# Redesigning an antibody Fv against a hydrolase

The target hydrolase: MIYCFDIDGTICTLTFNSSYEKAQPFPEMLKKINSLYDEGHRIIFFTARGCTSGIDHTDLTLRQLEEWGVKYHELIMNRKPHYDLLVDDKAINVEDFKRATGLK

The starting Fv, with its heavy chain (HC) and light chain (LC) each numbered sequentially: VH: QVQLQQPGAELVKPGASVKLSCKASGYTFTNKAINWVKQRPGQGLEWIGNINALTDIEHYNEKFKNKATLTVDTSSSTAYMQLSSLTSDDSAVYYCANISLDSAYWGQGTLVTVSA VL: DIVMTQAAPSVPVTPGESVSISCRSSKSLINSNSIYYLYWFLQRPGQSPQLLIYRASKRDSGVPDRFSGSGSGTAFTLRISRVEAEDVGVYYCLQKLQGTATFGAGTKLELK

The predicted pose of the binder on its target:
Amino acid sequence: MIYCFDIDGTICTLTFNSSYEKAQPFPEMLKKINSLYDEGHRIIFFTARGCTSGIDHTDLTLRQLEEWGVKYHELIMNRKPHYDLLVDDKAINVEDFKRATGLK
Amino acid sequence: QVQLQQPGAELVKPGASVKLSCKASGYTFTNKAINWVKQRPGQGLEWIGNINALTDIEHYNEKFKNKATLTVDTSSSTAYMQLSSLTSDDSAVYYCANISLDSAYWGQGTLVTVSA
Amino acid sequence: DIVMTQAAPSVPVTPGESVSISCRSSKSLINSNSIYYLYWFLQRPGQSPQLLIYRASKRDSGVPDRFSGSGSGTAFTLRISRVEAEDVGVYYCLQKLQGTATFGAGTKLELK
């Protein structure tokens, strides 16, 4: 399958005032993503970081993903709009994903 | 300044295990993964694996996954590599290193000699 | 598994000349953000490796500008202009694309 994950609030903590360097990873979510990667699934990260402010956070985000040890095929920066709610036929929220995959 | 401190040498017997240490200083230990690299005398570098202290996520070269076990102790800012079932083929210098997107820092290496 | 090939085990050079060292990967090392996960290291005799080049073309702090990296996709080159005696050692390329890493076999730079 092809999985598309958000970053903030999904694989790491939300941060105050877009201080993304302070984000703390969720190790069990990252381990699950690595398991999906190793099973042959395609992993995409799709983030809204910097889309409202116009600040490019690509270098920071790449460094974090590397040092957190997560595997992925693509990181999409600077293309995700800000929204309050996504309505889509191929979407699942983080808590439902955790239940469906046995995460806590 | 980033420093990775390793013991200079270890002498071990065939069939035994050894636990090599890598003590980090000069950076926040959980911000950088620790990589381990083998170099036999007169030969090239072989990447063994890495571990991140924040996530406990490990990656291994398939060749070494039954030889090496990577761990960390965040309270002492120290990474460890245990080598099991030692043979003469395991005699080498073992480096620890940070290898990040835009930087790399190396320890001085530990010479492991496997001898009866 | 990504294989890294440095075809030349050694390269002889005269001080003051320029030299190129090649490295090939079995798989493309560029990500979706135009970042190459390719490094060059120098190991001088009796020393730990030191970083020269990251992201295929970026010099590490303190590395002289006579060192340059280039390449795309699967083919990469380290160029050393005006070679000096201190440049003697073994040059390794490394890929670190996704979670695992692989060194090339190394290319020894020797003065004639």

Every structure and binding outcome here is a computed prediction, untested by experiment.

## Step 1: HC Ile57→Trp/Ile99→Asn

What does this pair do to affinity for the target?

Result: Predicted affinity falls sharply, and the starting design remains the incumbent, the best so far.

HC Ile57, in CDR-H2, rests against target Leu30, Lys31 and Gly69, while HC Ile99, in CDR-H3, only grazes target Glu66. The variant has no reliable docked position, so its contacts are unknown. Tryptophan may be too bulky here, though the polar asparagine could also matter.

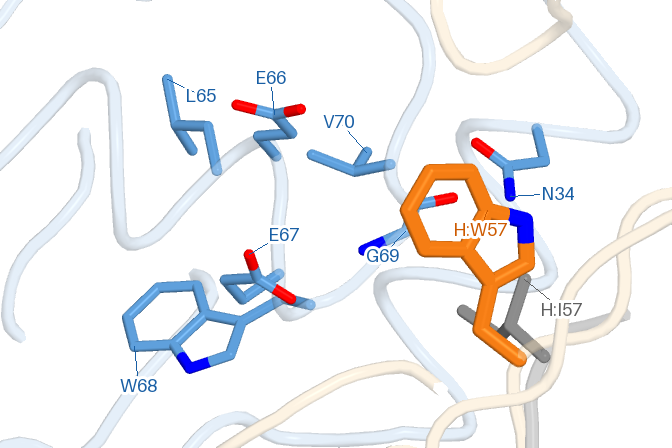
HC Ile57→Trp is overlaid on the earlier pose near target Asn34, Trp68 and Gly69, with the old side chain gray, the new one orange and the target blue. Only one of the repeated predictions is pictured each time, with dashes for its possible hydrogen bonds; the description keeps to bonds found in a majority of the models.

## Step 2: HC Asp102→Asn / LC Asn31→Val/Gly99→Phe

True or false: this variant would outbind the incumbent?

Result: False; it is predicted to underperform badly.

Neutralizing HC Asp102 removes its salt bridge to target Arg63. LC Val31 skims target Leu62 as asparagine did, but its CDR-L1 neighbors LC Ser32 and Asn33 lose contacts. LC Phe99 reaches target Tyr37 and Lys71, where glycine made no lasting contact, yet the losses apparently dominate.

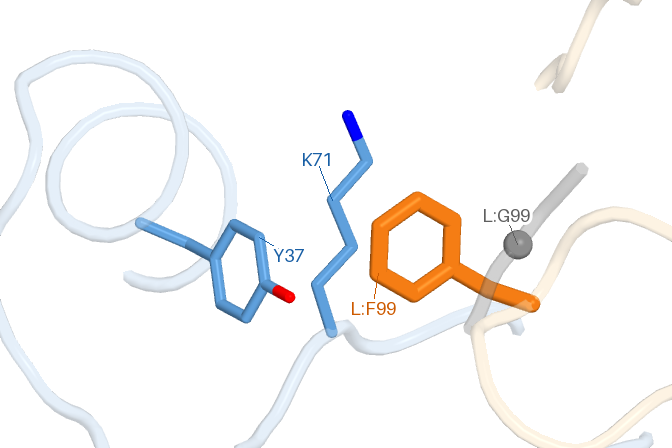
LC Gly99→Phe is shown with target Tyr37 and Lys71.

## Step 3: HC Ser100→Leu / LC Tyr37→Met

How would these changes alter engagement with the target?

Result: Modelled engagement weakens greatly.

In CDR-H3, HC Ser100 hydrogen-bonds to target Glu67; leucine merely leans on it, a questionable match of hydrocarbon and charge. LC Tyr37 brushes target Leu62 and Tyr72, whereas methionine brushes target Glu66. Either change could be responsible.

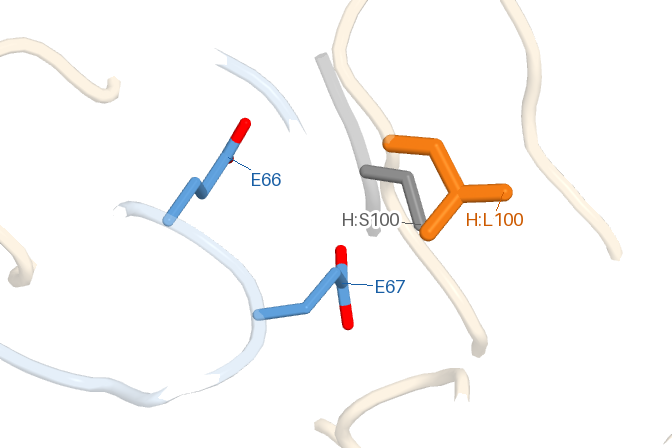
HC Ser100→Leu appears beside target Glu66 and Glu67.

## Step 4: LC Tyr37→Asn/Arg55→Ala

True or false: relative to the incumbent, this pair would favor binding?

Result: False; it strongly disfavors predicted binding.

LC Arg55, in CDR-L2, forms a salt bridge with target Asp59, despite lying near the like-charged target Arg63. Neither replacement keeps a stable contact. HC Ala33 and Ser100 also lose their hydrogen bonds to target Glu67, suggesting that the disturbance spreads across chains.

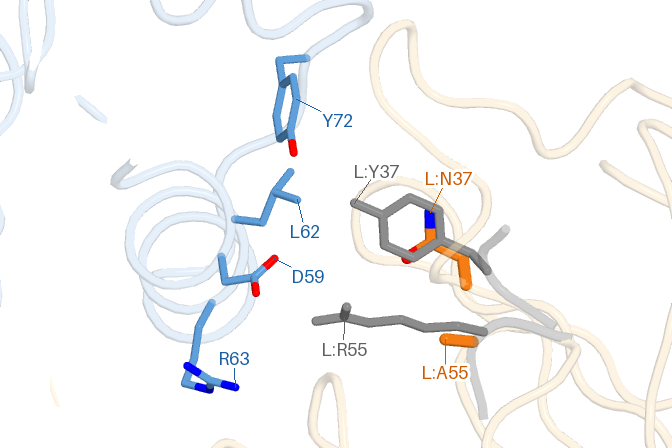
LC Arg55→Ala and Tyr37→Asn are drawn with target Asp59, Leu62, Arg63 and Tyr72.

## Step 5: HC Asn52→Ala/Ser100→Thr

Does this pair raise binding?

Result: It does in the prediction, and the variant becomes the incumbent.

In CDR-H2, HC Asn52 lies against target Glu67 and Trp68; alanine keeps only the tryptophan contact, a reasonable partner for a methyl group. HC Thr100 gives up serine's hydrogen bond and lightly touches target Glu66 and Glu67. These contacts do not explain the gain, but they show that the serine's bond is dispensable here.

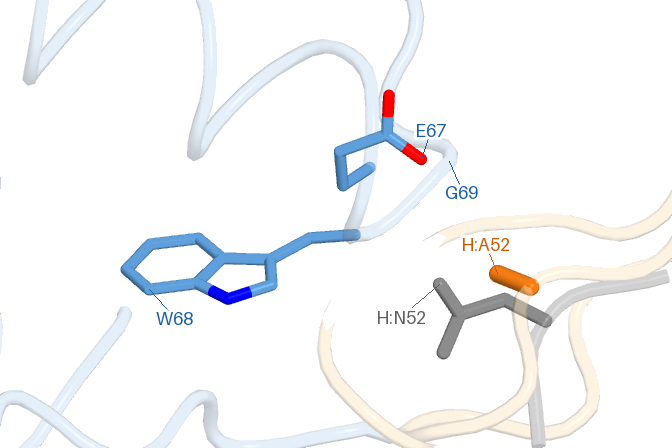
HC Asn52→Ala is shown with target Glu67, Trp68 and Gly69.

## Step 6: HC Ile57→Tyr/Ile99→His / LC Ser32→Arg

What do these three changes do to affinity?

Result: They lower computed affinity steeply.

No dependable pose emerges. As in step 1, an aromatic ring replaces HC Ile57 and a polar residue replaces HC Ile99, so their effects remain entangled. A long arginine may also fit poorly where LC Ser32 touches target Glu74 and hydrogen-bonds to the target Leu75 backbone.

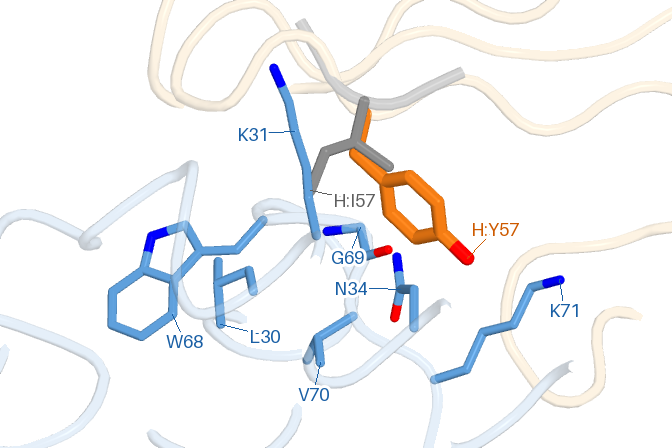
HC Ile57→Tyr is overlaid on the earlier pose near target Leu30, Lys31, Asn34 and Gly69.

## Step 7: HC His59→Tyr / LC Arg55→Thr

True or false: this variant would outperform the incumbent?

Result: False; it is expected to bind less well.

HC Tyr59 preserves histidine's packing on target Gly69 and Lys71 and its hydrogen bond to the Gly69 backbone, adding another to target Asn34. LC Thr55, short and neutral, loses the salt bridge to target Asp59, which is the likelier cost.

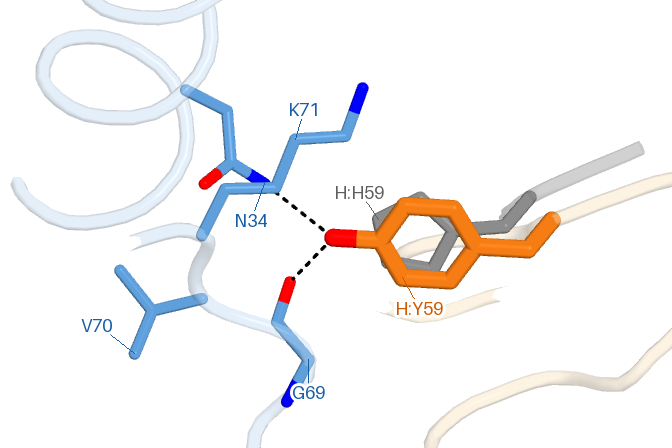
HC His59→Tyr appears with target Asn34, Gly69 and Lys71.

## Step 8: HC Asp102→Asn / LC Asn33→Pro

How would this pair affect engagement?

Result: It weakens predicted engagement.

HC Asn102 again forfeits the salt bridge, only grazing target Arg63. LC Asn33 touches target Thr58 and hydrogen-bonds to the target Leu75 backbone. Proline, which cannot donate a hydrogen bond, settles against target Leu62 instead.

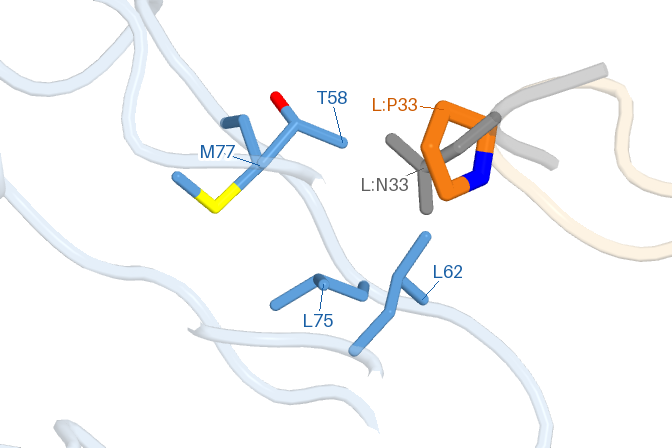
LC Asn33→Pro is drawn with target Thr58, Leu62 and Leu75.

## Step 9: HC Leu54→Lys / LC Asn33→Pro

True or false: these changes would favor binding over the incumbent?

Result: False; predicted binding is essentially unaffected, and the incumbent stays.

HC Lys54, in CDR-H2, keeps leucine's contact with target Pro25 and adds target Trp68. LC Pro33 trades its predecessor's hydrogen bond for packing against target Thr58, Leu62 and Leu75. This points toward HC Asn102 as the problem in step 8, although lysine could be masking a proline penalty.

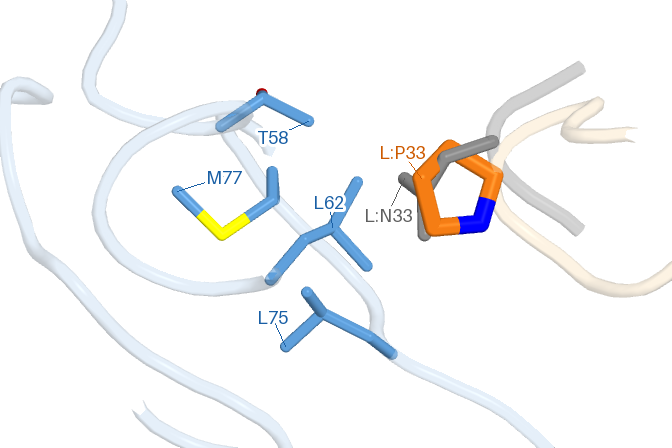
LC Asn33→Pro is shown beside target Thr58, Leu62, Leu75 and Met77.

## Step 10: HC Ile57→Val / LC Arg55→Ser/Gln98→Ile

Does this trio raise binding?

Result: It doesn't; modelled binding drops a long way.

The shorter HC Val57 no longer reaches target Leu30, and LC Ser55 abandons the salt bridge to target Asp59. LC Ile98 replaces glutamine's faint contacts with packing on target Glu66, Gly69 and Tyr72, apparently too little compensation.

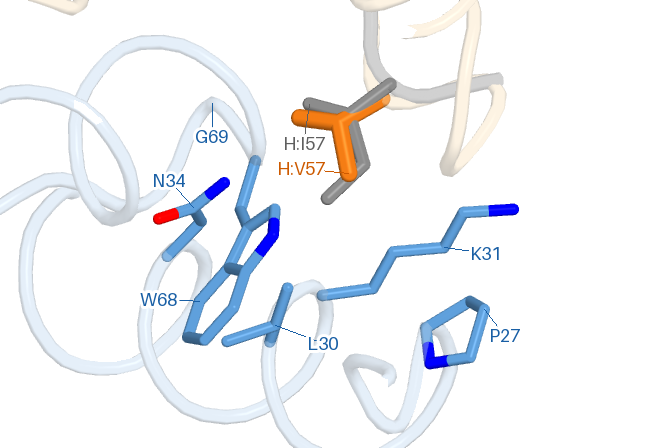
HC Ile57→Val appears with target Leu30, Lys31 and Gly69.

## Step 11: HC Asn31→Trp / LC Tyr39→Asn

What does this pair do to affinity?

Result: It lowers predicted affinity.

HC Trp31, in CDR-H1, skims target Glu67 just as asparagine does. LC Asn39 loses tyrosine's slight contact with target Glu66, and LC Ser32 shifts its hydrogen bonding from target Leu75 to Glu74. The tyrosine may help position CDR-L1, but the contacts leave the cause unclear.

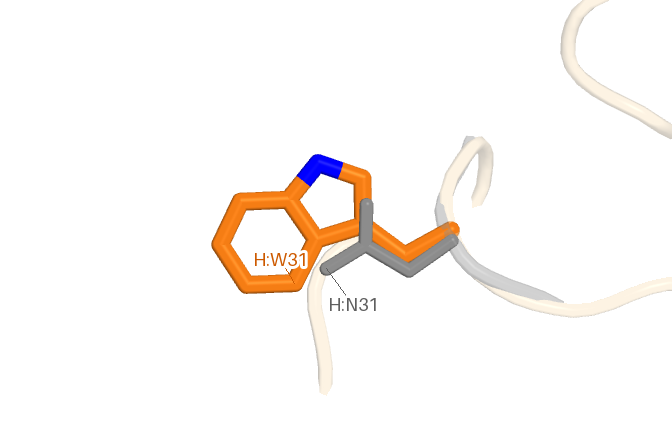
HC Asn31→Trp is shown with no target residue near enough to draw.

## Step 12: HC Leu54→Arg/Ile57→Met / LC Ser32→Gly

True or false: this variant would beat the incumbent at binding?

Result: False; it is predicted to fall far short.

HC Arg54 adds a salt bridge to target Glu67, and HC Met57 extends isoleucine's contacts to target Pro27. However, LC Gly32 lets go of target Glu74 and Leu75, and the HC Ala33 backbone loses its bond to target Glu67. Added flexibility from glycine and methionine may undercut the new contacts.

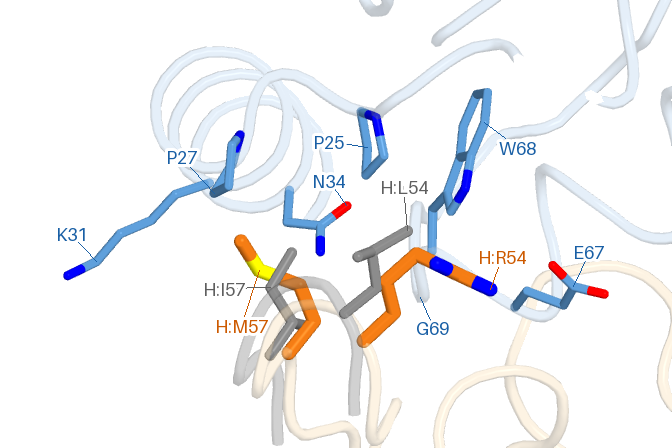
HC Ile57→Met and Leu54→Arg are drawn with target Pro25, Pro27, Lys31 and Glu67.

## Step 13: LC Ile35→Tyr/Arg55→Lys/Lys96→Gly

How would these changes alter engagement?

Result: Computed engagement weakens severely.

Where isoleucine only brushes target Leu62, LC Tyr35 packs against it and target Thr58, and hydrogen-bonds to target Asp59. LC Lys55 retains the Asp59 salt bridge. The clearest loss is in CDR-L3, where LC Gly96 erases the salt bridge to target Glu66, making it the leading suspect.

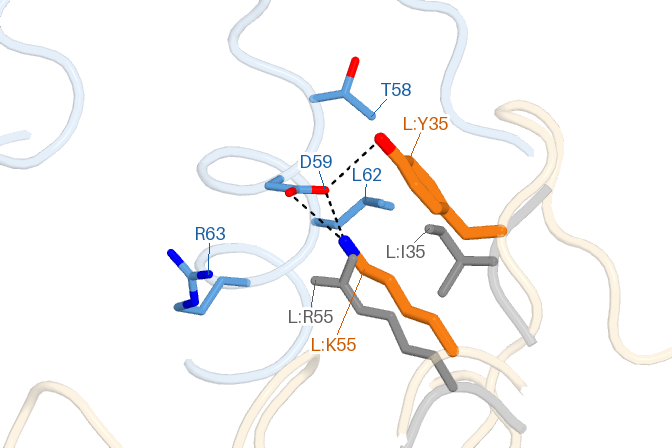
LC Ile35→Tyr and Arg55→Lys appear with target Thr58, Asp59, Leu62 and Arg63.

## Step 14: HC Thr55→Val/Ile99→Tyr

True or false: compared with the incumbent, this pair would favor binding?

Result: False; predicted binding suffers heavily.

Valine matches the shape of HC Thr55 and keeps its packing on target Pro25, Pro27 and Trp68, but lacks the hydroxyl that bonds to the Trp68 backbone. That may strand a polar group. HC Tyr99 hardly reaches the target, though it could disturb CDR-H3.

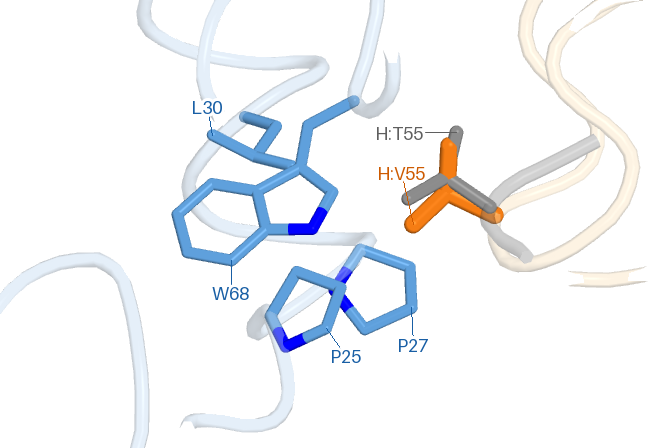
HC Thr55→Val is shown with target Pro25, Pro27 and Trp68.

## Step 15: HC Asn31→Ser/Leu54→Lys / LC Gly99→Phe

Do these changes raise binding?

Result: They do in the model, and this variant becomes the incumbent.

HC Lys54 keeps the target Pro25 contact and adds a hydrogen bond to target Gln24, which leucine cannot make. LC Phe99 spans glycine's gap to target Tyr37 and Lys71, offering a flat surface to a ring and an aliphatic stem. HC Ser31, like asparagine, only grazes target Glu67. The two new contacts plausibly help, though neither is tested alone.

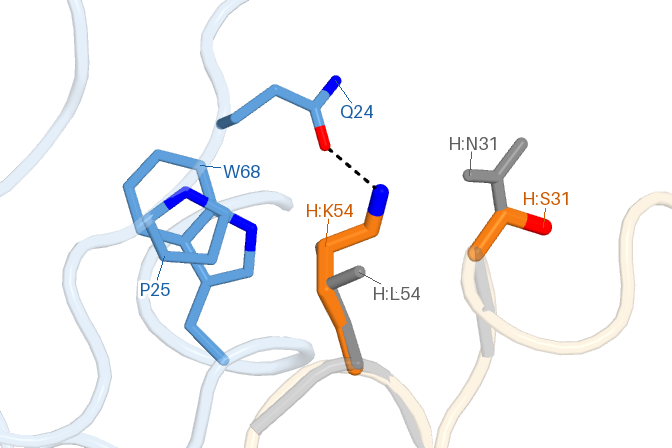
HC Leu54→Lys and Asn31→Ser are drawn with target Gln24, Pro25 and Trp68.

## Step 16: HC Ile99→Leu / LC Leu97→Ala/Thr100→Pro

What does this trio do to affinity?

Result: It lowers expected affinity, so the incumbent stands.

None of these positions makes more than a glancing contact, before or after. Yet HC Ala33, Ala52 and Ile57 lose contacts with target Glu67, Trp68 and Gly69, respectively. Altered loop shape is a possible cause.

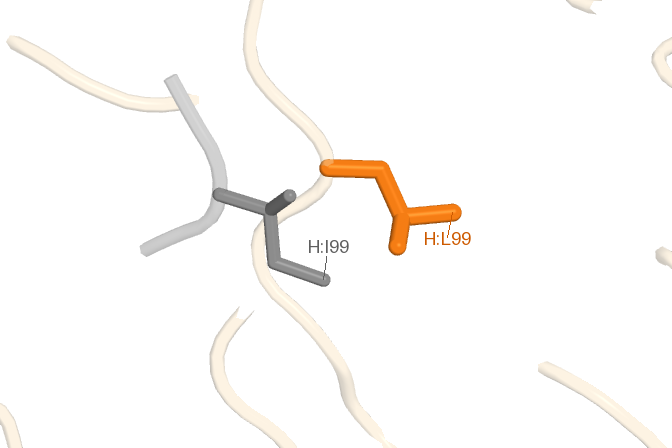
HC Ile99→Leu is shown with no target residue within drawing range.

## The final design

The best design comes from step 15, carrying HC Asn31→Ser/Asn52→Ala/Leu54→Lys/Ser100→Thr and LC Gly99→Phe. Its interface is confidently modelled, and it is predicted to bind far better than the start.

Its sequence: VH: QVQLQQPGAELVKPGASVKLSCKASGYTFTSKAINWVKQRPGQGLEWIGNIAAKTDIEHYNEKFKNKATLTVDTSSSTAYMQLSSLTSDDSAVYYCANITLDSAYWGQGTLVTVSA VL: DIVMTQAAPSVPVTPGESVSISCRSSKSLINSNSIYYLYWFLQRPGQSPQLLIYRASKRDSGVPDRFSGSGSGTAFTLRISRVEAEDVGVYYCLQKLQFTATFGAGTKLELK

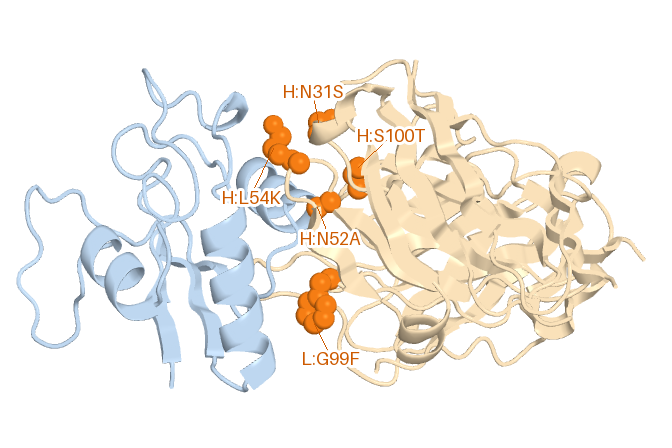
The final complex shows the target in pale blue, the binder in pale orange and the changed side chains as orange spheres.

## What this target wants

The predictions favor three charge pairs along one target helix: LC Arg55 with Asp59, HC Asp102 with Arg63, and LC Lys96 with Glu66.

In CDR-H2, they favor a small HC Ala52 against target Trp68, HC Lys54 reaching target Gln24, and hydrophobic HC Ile57 beside target Leu30. HC Thr55 and His59 supply hydrogen bonds to the target backbone, as do the small polar LC Ser32 and Asn33, though the last appears negotiable. An aromatic LC Phe99 suits target Tyr37 and Lys71.

Because changes always come in groups, individual credit remains an inference. Still, the predictions argue against neutralizing the salt bridges, dropping the HC Thr55 hydroxyl, or replacing HC Ile57 or even the peripheral HC Ile99. Extra contacts repeatedly fail to offset the loss of an established polar anchor.